# Mutating an antibody Fv against the spore protein Tlp

## The starting design

The starting design was an antibody Fv modelled against a helical surface of Tlp, a small, acid-soluble spore protein from Bacillaceae.

Target sequence: MDQRVNPDNRADNATHLAQHIRNTEENMQQSMETMRNTESPTIKAQIQEKNARREEAIEGMRHELADEQNQ

Starting design: VH: QVQLVQSGAEVKKPGASVKVSCKASGYYFTDHPLHWVRQAPGQGLEWIGYIMPISGKPYYNQKFKNRVTMTRDTSTSTAYMELSRLRSEDTAVYYCARQLRNVKIPAYGMDIWGQGTTLTVSS VL: DIQMTQSPSSLSASVGDRVTITCKASQSLLDILGNNLNWYQQKPGKAPKLLIYAASYLQSGVPSRFSGSGSGTDFTLTISPVQAEDFATYYCQQDLRRPYTFGAGTKLELK

The two are predicted to dock like this:
């Protein structure tokens, strides 16, 4: 039996989105702590740029998750 | 200790614009998205939008599309909401509110609110 | 937009009573992360205060006499026992899909 589900499997997609949201939130919080503990302006800017992308990714995944609704 | 302090009351004529400020203290400003909510006299609460603090990207209630602009200044920990082409129906108290952040239980309610800014729009 | 319907619009209670306030969403607020519903208390002249998030989780500093229950489209805020300081208006709010809409409010008046 094919265990690989196609992209249209809404239940499988919702699970992956939820895990990805949680992981991205955690990574962003860890990065914020790293940024607060470094003095390098270059490293701070790199972390902020990555966290800006993480913010937008979380927003997009939340919106997509709402569309997948677990009814 | 955690607080949001908003700018003072405003009186405007129809057609004008208003810009309300919301200064955060007692927490790391970039850790929490910030919402704007209004309440007309004797009425319920109406969500206007929110802004992502790191990217500065706003998301608006379509009801206010093309009339609202949300910005922030991370160096002063201050968010701004500007509402243009004011109408008498825009008379309300305007609140900024911090989005809750809970990694264990993902939840997005508004846990800290500013004191409100009263806007009166009258001819 | 998701419509949020609260009932009743107002009610009166005595100190010591058990009060329930209901909120119905025009579509399910449940996703795999939980129920996307919050409860707020607002006293006259004051900003709203978060009581309950994710339908049933008590916000820090909120007394345990407040509780939330329900899932999907139907939600309940319970106050038991009611105290004199609980005179206020209560709002539900969904945070599943923008615009994040509020119910019209339920005014709790103390006898």
């Amino acid at each position: 039996m094919d265990q690989r589900v196609n992209p249209d499997n809404r239940a499988d997609n919702a699970t992956h989105l939820a895990q990805h949201i949680r992981n991205t939130e955690e990574n962003m919080q860890q990065s914020m702590e790293t940024m607060r503990n470094t003095e390098s302006p270059t490293i701070k800017a790199q972390i902020q740029e990555k966290n800006a992308r993480r913010e937008e990714a979380i927003e997009g995944m939340r919106h997509e998750l709402a569309d997948e609704q677990n009814q | 200790q955690v607080q949001l302090v908003q700018s003072g009351a405003e009186v405007k004529k129809p057609g004008a614009s208003v810009k309300v400020s919301c200064k955060a203290s007692g927490y790391y400003f970039t850790d929490h998205p910030l919402h704007w909510v209004r309440q007309a006299p004797g009425q319920g609460l109406e969500w206007i939008g929110y802004i992502m603090p790191i990217s500065g990207k706003p998301y608006y209630n379509q009801k206010f599309k093309n009339r609202v602009t949300m910005t922030r200044d991370t160096s002063t920990s201050t968010a701004y909401m500007e509402l243009s082409r004011l109408r008498s129906e825009d008379t309300a108290v305007y609140y900024c509110a911090r989005q809750l952040r809970n990694v264990k239980i993902p939840a997005y309610g508004m846990d800290i609110w500013g004191q409100g800014t009263t806007l009166t729009v009258s001819s | 937009d998701i419509q949020m319907t609260q009932s009743p619009s107002s009610l009166s209670a005595s100190v010591g009573d058990r009060v329930t306030i209901t909120c119905k969403a025009s579509q399910s607020l449940l996703d795999i992360l939980g129920n996307n519903l919050n409860w707020y208390q607002q006293k006259p002249g004051k900003a709203p205060k978060l009581l309950i998030y994710a339908a049933s989780y008590l916000q820090s500093g909120v007394p345990s006499r407040f509780s939330g229950s329900g899932s999907g489209t139907d939600f309940t805020l319970t106050i038991s026992p009611v105290q004199a300081e609980d005179f206020a208006t209560y709002y539900c709010q969904q945070d599943l899909r923008r615009p994040y809409t509020f119910g019209a409010g339920t005014k709790l008046e103390l006898k």

Residues are numbered sequentially along each chain, and those labelled heavy or light belong to the binder. Every structure and outcome here came from computation, and none from an experiment.

In the heavy chain, CDR-H1 lay against target Met32 and Arg36, CDR-H2 covered the stretch from target Gln48 to Glu59, and CDR-H3 reached target Glu25, Gln29 and Arg62. In the light chain, CDR-L1 rested on a nonpolar patch including target Ala18, Ile21 and Leu65, while CDR-L3 paired arginines with target Glu59 and Asp67. Each candidate was built on the running best and compared with it.

## Heavy Y50F + Y59F + R101S + light R98G

Heavy Tyr50 hydrogen-bonded to target Glu59, heavy Tyr59 packed against that glutamate, and heavy Arg101 formed a salt bridge with target Glu25. Light Arg98 bridged to target Glu59 and hydrogen-bonded to target His63.

In this binder, the four mutations were predicted to reduce binding greatly. The Fv could no longer be placed reliably. Removing two positive charges and two hydroxyls probably left the acidic surface short of partners.

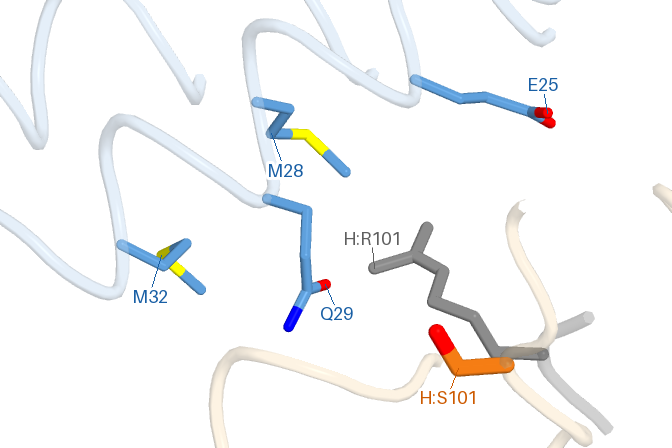
Heavy R101S is shown near target Glu25, Met28, Gln29 and Met32, with the old side chain gray, the new one orange and target residues blue. In every panel, a dashed line is a polar contact in that particular model; the text follows the consensus of the predictions, so the two can differ.

## Heavy M52V + I54V + P106W + light R98S

Heavy Met52 lay against target Glu55 and Glu59, and heavy Ile54 against target Gln48, Asn51, Ala52 and Glu55. Heavy Pro106 grazed target Arg22, while light Arg98 held target Glu59 and His63.

The variant showed far poorer predicted binding, and its position on Tlp was uncertain. Losing the arginine's salt bridge was a plausible cause, although the smaller valines or bulky tryptophan may have contributed.

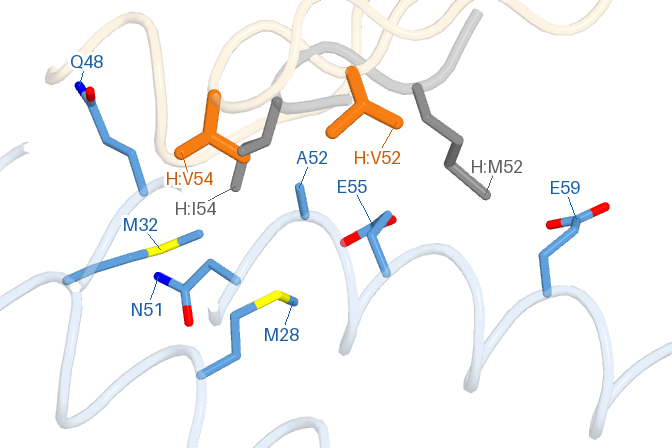
Heavy I54V and M52V are shown with target residues including Gln48, Ala52, Glu55 and Glu59.

## Heavy Y28R + I54V + light D95S + Y100F

Heavy Tyr28 rested on target Arg36, and heavy Ile54 on the helix around target Ala52. Light Asp95 hydrogen-bonded through its backbone to target Arg62, which light Tyr100 only brushed.

Carrying these mutations, the binder was expected to attach less firmly. No dependable arrangement emerged to explain why, though the new heavy Arg28 might have been repelled by target Arg36.

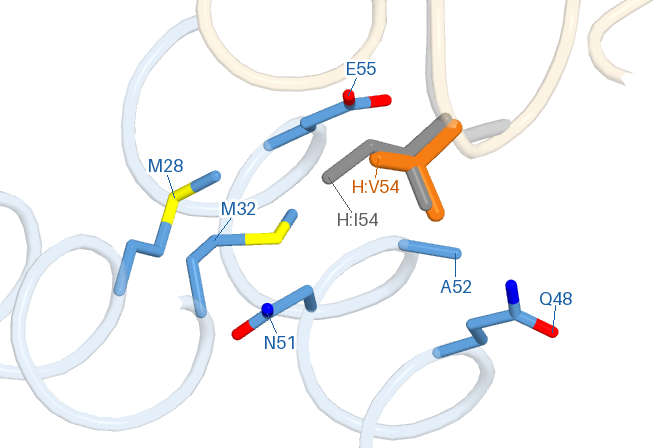
Heavy I54V is shown beside target Gln48, Asn51, Ala52 and Glu55.

## Heavy Y28F + I54V + S55A + light D31G

Heavy Tyr28 touched target Arg36, heavy Ile54 and Ser55 both hydrogen-bonded to target Glu55, and light Asp31 leaned on target Leu65.

In this binder, the set left predicted binding about the same, and it was not kept. Heavy Phe28 still met target Arg36, and heavy Val54 still met target Gln48 and Glu55. Heavy Ala55 lost the serine's hydrogen bonds and CDR-L1 released target Leu65, but light Tyr100 gained a hydrogen bond to target Arg62, perhaps offsetting those losses.

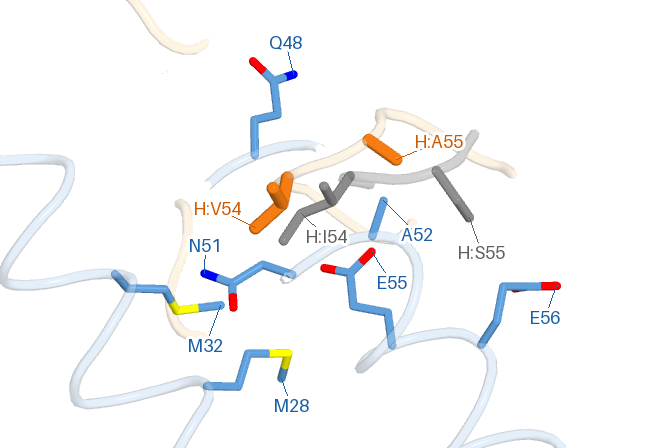
Heavy I54V and S55A are shown near target Gln48, Ala52, Glu55 and Glu56.

## Heavy R101Y + light R98T

Both replaced residues made salt bridges, heavy Arg101 with target Glu25 and light Arg98 with target Glu59.

The double variant showed much poorer computed binding and could not be positioned with confidence. Neutral side chains cannot form salt bridges, so the result suggested that at least one of these charge pairs anchored the interface.

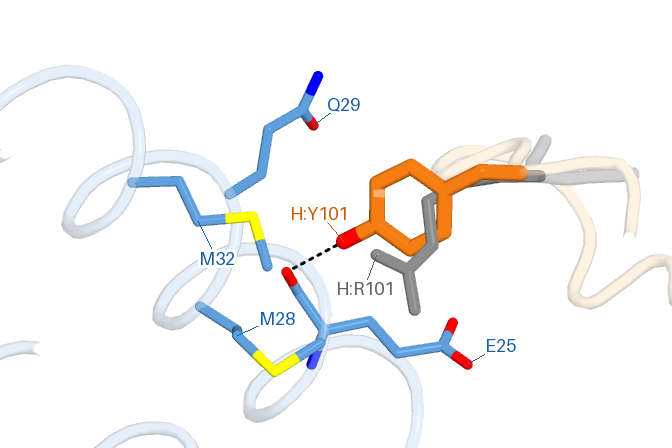
Heavy R101Y is shown with target Glu25, Met28, Gln29 and Met32.

## Heavy S55H + light R98D

Heavy Ser55 hydrogen-bonded to target Glu55, and light Arg98 engaged target Glu59 and His63.

Carrying this pair, the binder was predicted to attach far less firmly, with no trustworthy bound geometry. Aspartate would probably repel target Glu59. Every large loss so far had included removal of light Arg98, though never as the only mutation.

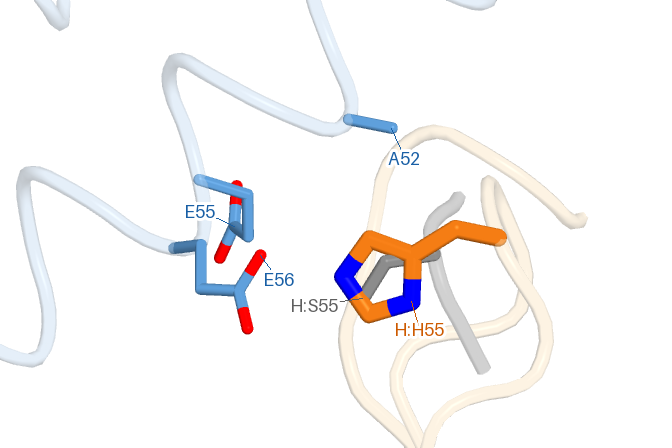
Heavy S55H is shown beside target Ala52, Glu55 and Glu56.

## Heavy M52R + light Q27Y

Heavy Met52 packed against target Glu55 and Glu59, whereas light Gln27 had no lasting contact with Tlp.

In this binder, the pair reduced predicted binding, and the modelled complex was too uncertain to interpret. Arginine might seem suited to two glutamates, but this position may have needed methionine's nonpolar fit against their carbon stems.

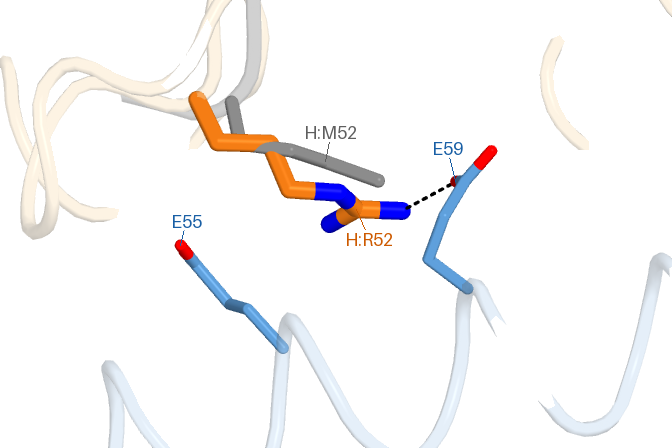
Heavy M52R is shown with target Glu55 and Glu59.

## Heavy S55K + Y108W

Heavy Ser55 hydrogen-bonded to target Glu55, and heavy Tyr108 lay against target Arg62.

The variant showed essentially unchanged predicted binding, so the starting design remained the running best. Heavy Lys55 formed a salt bridge with target Glu49, and heavy Trp108 reached target Ile21 as well as Arg62. Heavy Arg101 gained a bridge to target Glu55, but heavy positions 54 and 55 lost their hydrogen bonds to it. The gains and losses apparently balanced.

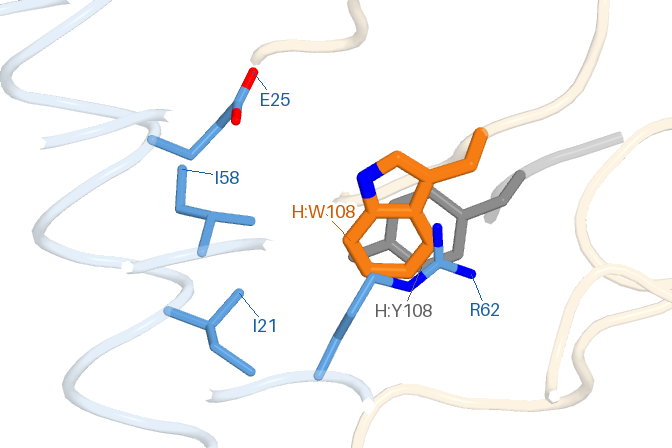
Heavy Y108W is shown among target Ile21, Glu25, Ile58 and Arg62.

## Light N36Y + D95E

Light Asn36 made no consistent contact with Tlp, while the backbone of light Asp95 hydrogen-bonded to target Arg62.

Carrying N36Y + D95E, the binder was expected to attach more firmly, and it became the running best. The contacts did not explain the gain. Light Tyr36 only grazed target Arg62, light Glu95 had no stable partner on Tlp, and heavy Met52 lost its packing against target Glu59.

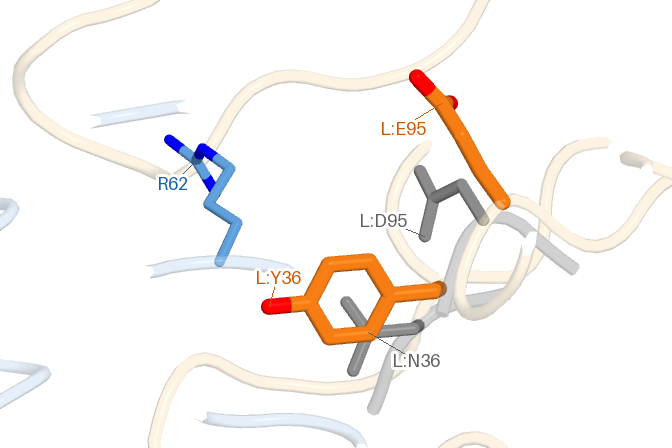
Light D95E and N36Y are shown with target Arg62.

## Heavy V103I + light S28T + Y36F + R97N

Heavy Val103 rested on target Gln29, and light Ser28 and Tyr36 brushed target Asn70 and Arg62, respectively. Light Arg97 bridged to target Asp67 and hydrogen-bonded to the backbone of target Ala66.

In this binder, the mutations were predicted to reduce binding. Heavy Ile103 and light Thr28 kept the old contacts, and light Phe36 packed against target Arg62. Light Asn97, shorter and uncharged, lost both of the arginine's polar interactions, which seemed the likeliest cause.

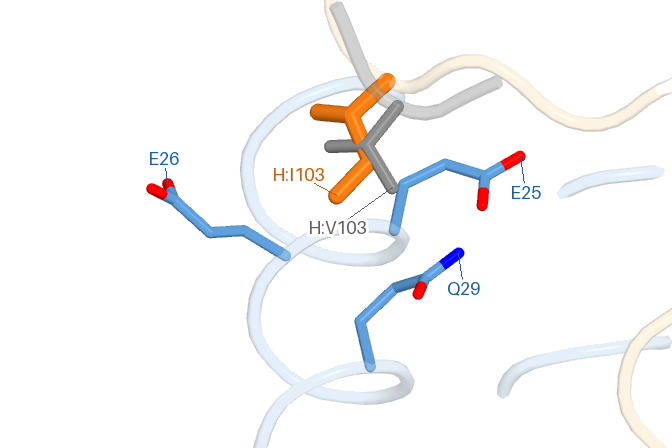
Heavy V103I is shown near target Glu25, Glu26 and Gln29.

## Heavy Y59V + light Y36G

In the running best, heavy Tyr59 hydrogen-bonded to target Glu56 and lay against target Glu59. Light Tyr36 skimmed target Arg62.

The variant showed poorer modelled binding. Heavy Val59 kept the packing without the hydrogen bond, and light Gly36 made no steady contact. Losing the two tyrosines seemingly outweighed gains elsewhere, including a hydrogen bond from heavy Tyr108 to target Glu25.

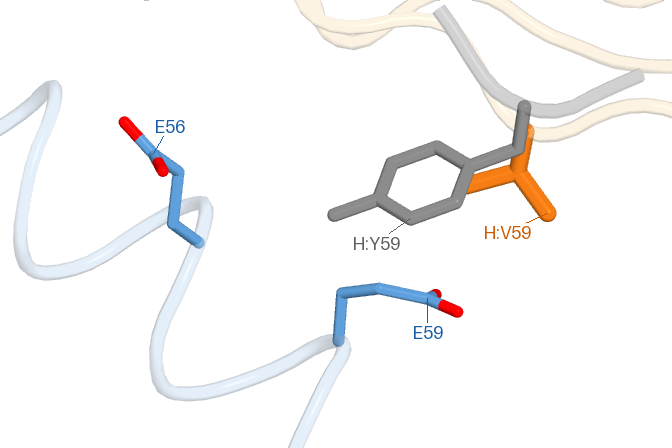
Heavy Y59V is shown beside target Glu56 and Glu59.

## Heavy P106I + light D31N

Heavy Pro106 made only glancing contact with target Arg62, and light Asp31 sat against target Leu65 and Gln69.

Carrying both mutations, the binder was predicted to attach more firmly, and they were carried forward. Heavy Ile106 packed against target Arg22 and Glu25, while light Asn31 kept the aspartate's contacts. Isoleucine probably covered the carbon stems of these charged residues, although removing a negative charge near an acidic surface could also have helped.

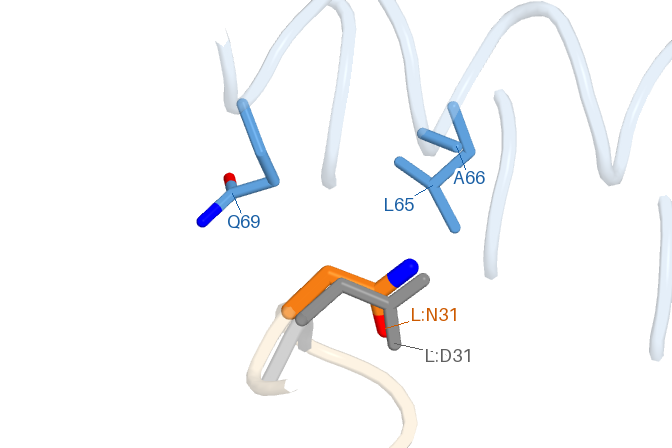
Light D31N is shown with target Leu65, Ala66 and Gln69.

## Heavy I106P + light Y36N

This candidate restored two starting residues, replacing heavy Ile106, which lay on target Arg22 and Glu25, and light Tyr36, which grazed target Arg62.

In this binder, the reversions reduced computed binding. Heavy Pro106 touched target Ile21 and Arg22 but no longer packed against Glu25, and light Asn36 had no persistent contact. At least one of the two larger side chains therefore appeared useful.

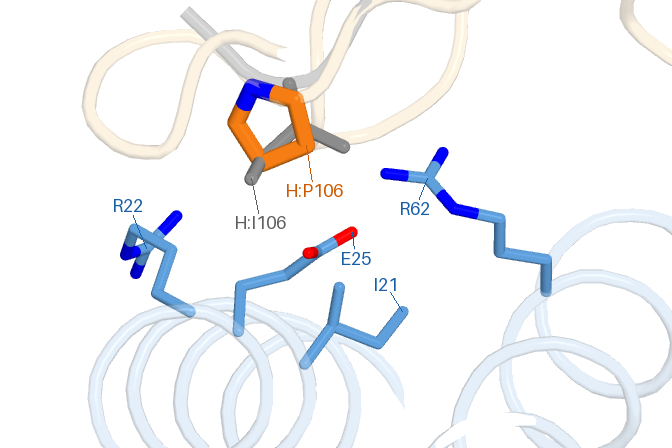
Heavy I106P is shown among target Ile21, Arg22, Glu25 and Arg62.

## Heavy S55N + I106T

Heavy Ser55 now hydrogen-bonded to target Glu55 and Glu56, and heavy Ile106 covered target Arg22 and Glu25.

The variant showed poorer predicted binding. Both new side chains made only faint contact, and heavy Ile54 lost its backbone hydrogen bond to target Glu55. Since alanine and lysine at heavy position 55 had appeared in neutral candidates, the smaller, more polar heavy Thr106 was perhaps the stronger suspect.

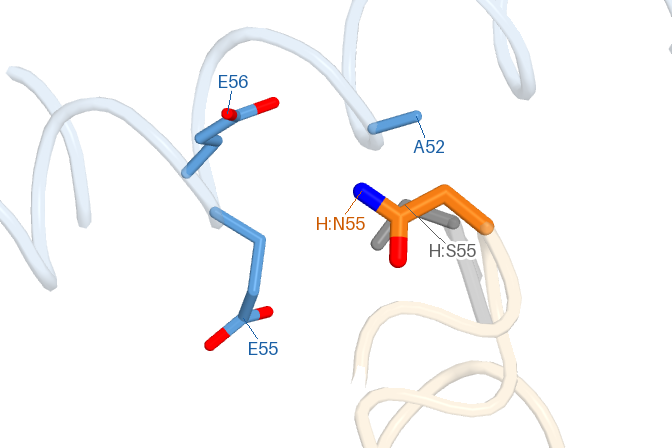
Heavy S55N is shown near target Ala52, Glu55 and Glu56.

## Heavy N102D + light G34N + E95D + L96Y

Heavy Asn102 and light Gly34 had no regular contact with Tlp. In the running best, the backbone of light Glu95 hydrogen-bonded to target Arg62, and light Leu96 rested on target Ala66.

Carrying these mutations, the binder was expected to attach more firmly, and it became the running best. Light Tyr96 kept the packing and added a hydrogen bond to the backbone of target Ala66, while contacts at the other three positions were unchanged. Light Ile32 gained a backbone hydrogen bond to target Gln69, and light Leu33 reached target Arg22. Tyrosine's ability both to pack and to donate a hydrogen bond offered one explanation, but no candidate isolated it.

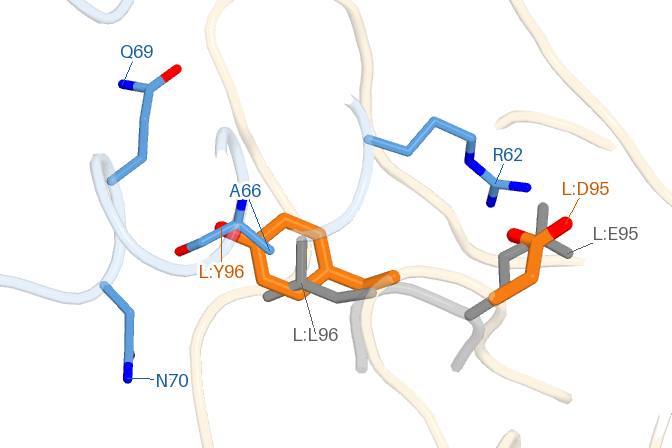
Light L96Y and E95D are shown with target Arg62, Ala66, Gln69 and Asn70.

## The resulting design

That last candidate was the best overall, with far better predicted binding than the start. It carried heavy N102D + P106I and light D31N + G34N + N36Y + L96Y, with light position 95 back at aspartate.

Final design: VH: QVQLVQSGAEVKKPGASVKVSCKASGYYFTDHPLHWVRQAPGQGLEWIGYIMPISGKPYYNQKFKNRVTMTRDTSTSTAYMELSRLRSEDTAVYYCARQLRDVKIIAYGMDIWGQGTTLTVSS VL: DIQMTQSPSSLSASVGDRVTITCKASQSLLNILNNYLNWYQQKPGKAPKLLIYAASYLQSGVPSRFSGSGSGTDFTLTISPVQAEDFATYYCQQDYRRPYTFGAGTKLELK

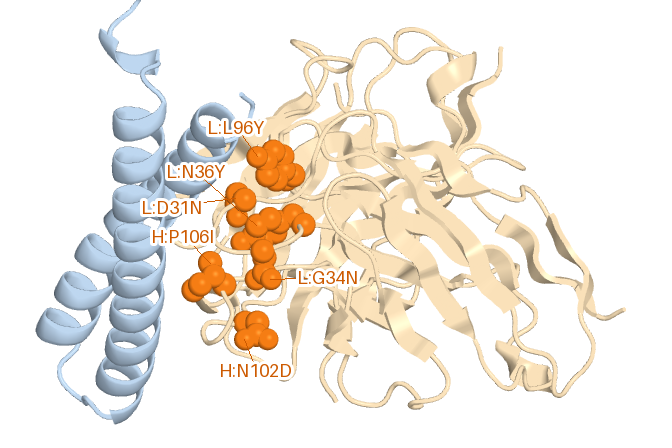
The whole complex is shown with the target pale blue, the binder pale orange and side chains that differ from the start as orange spheres.

## What Tlp wanted from a binder

The predictions favored arginines facing the target's acidic residues: light Arg98 at Glu59, heavy Arg101 at Glu25 and light Arg97 at Asp67. The case was strongest for light Arg98, although mutations always came in groups and each assignment remained an inference.

Around these charges, the predictions favored nonpolar packing along the helices, with heavy Met52 and Ile54 near target Glu55, heavy Ile106 across target Arg22 and Glu25, and light Ile32 and Leu33 around target Leu65. They also favored tyrosines at heavy 50 and 59 near target Glu59, at light 96 beside target Ala66, and at light 36 near target Arg62. Heavy position 55 was more forgiving.

The changes to avoid, by these predictions, were neutralizing or reversing the interface arginines, trading heavy Ile106 or the contacting tyrosines for small residues, and adding positive charge simply because a target glutamate lay nearby.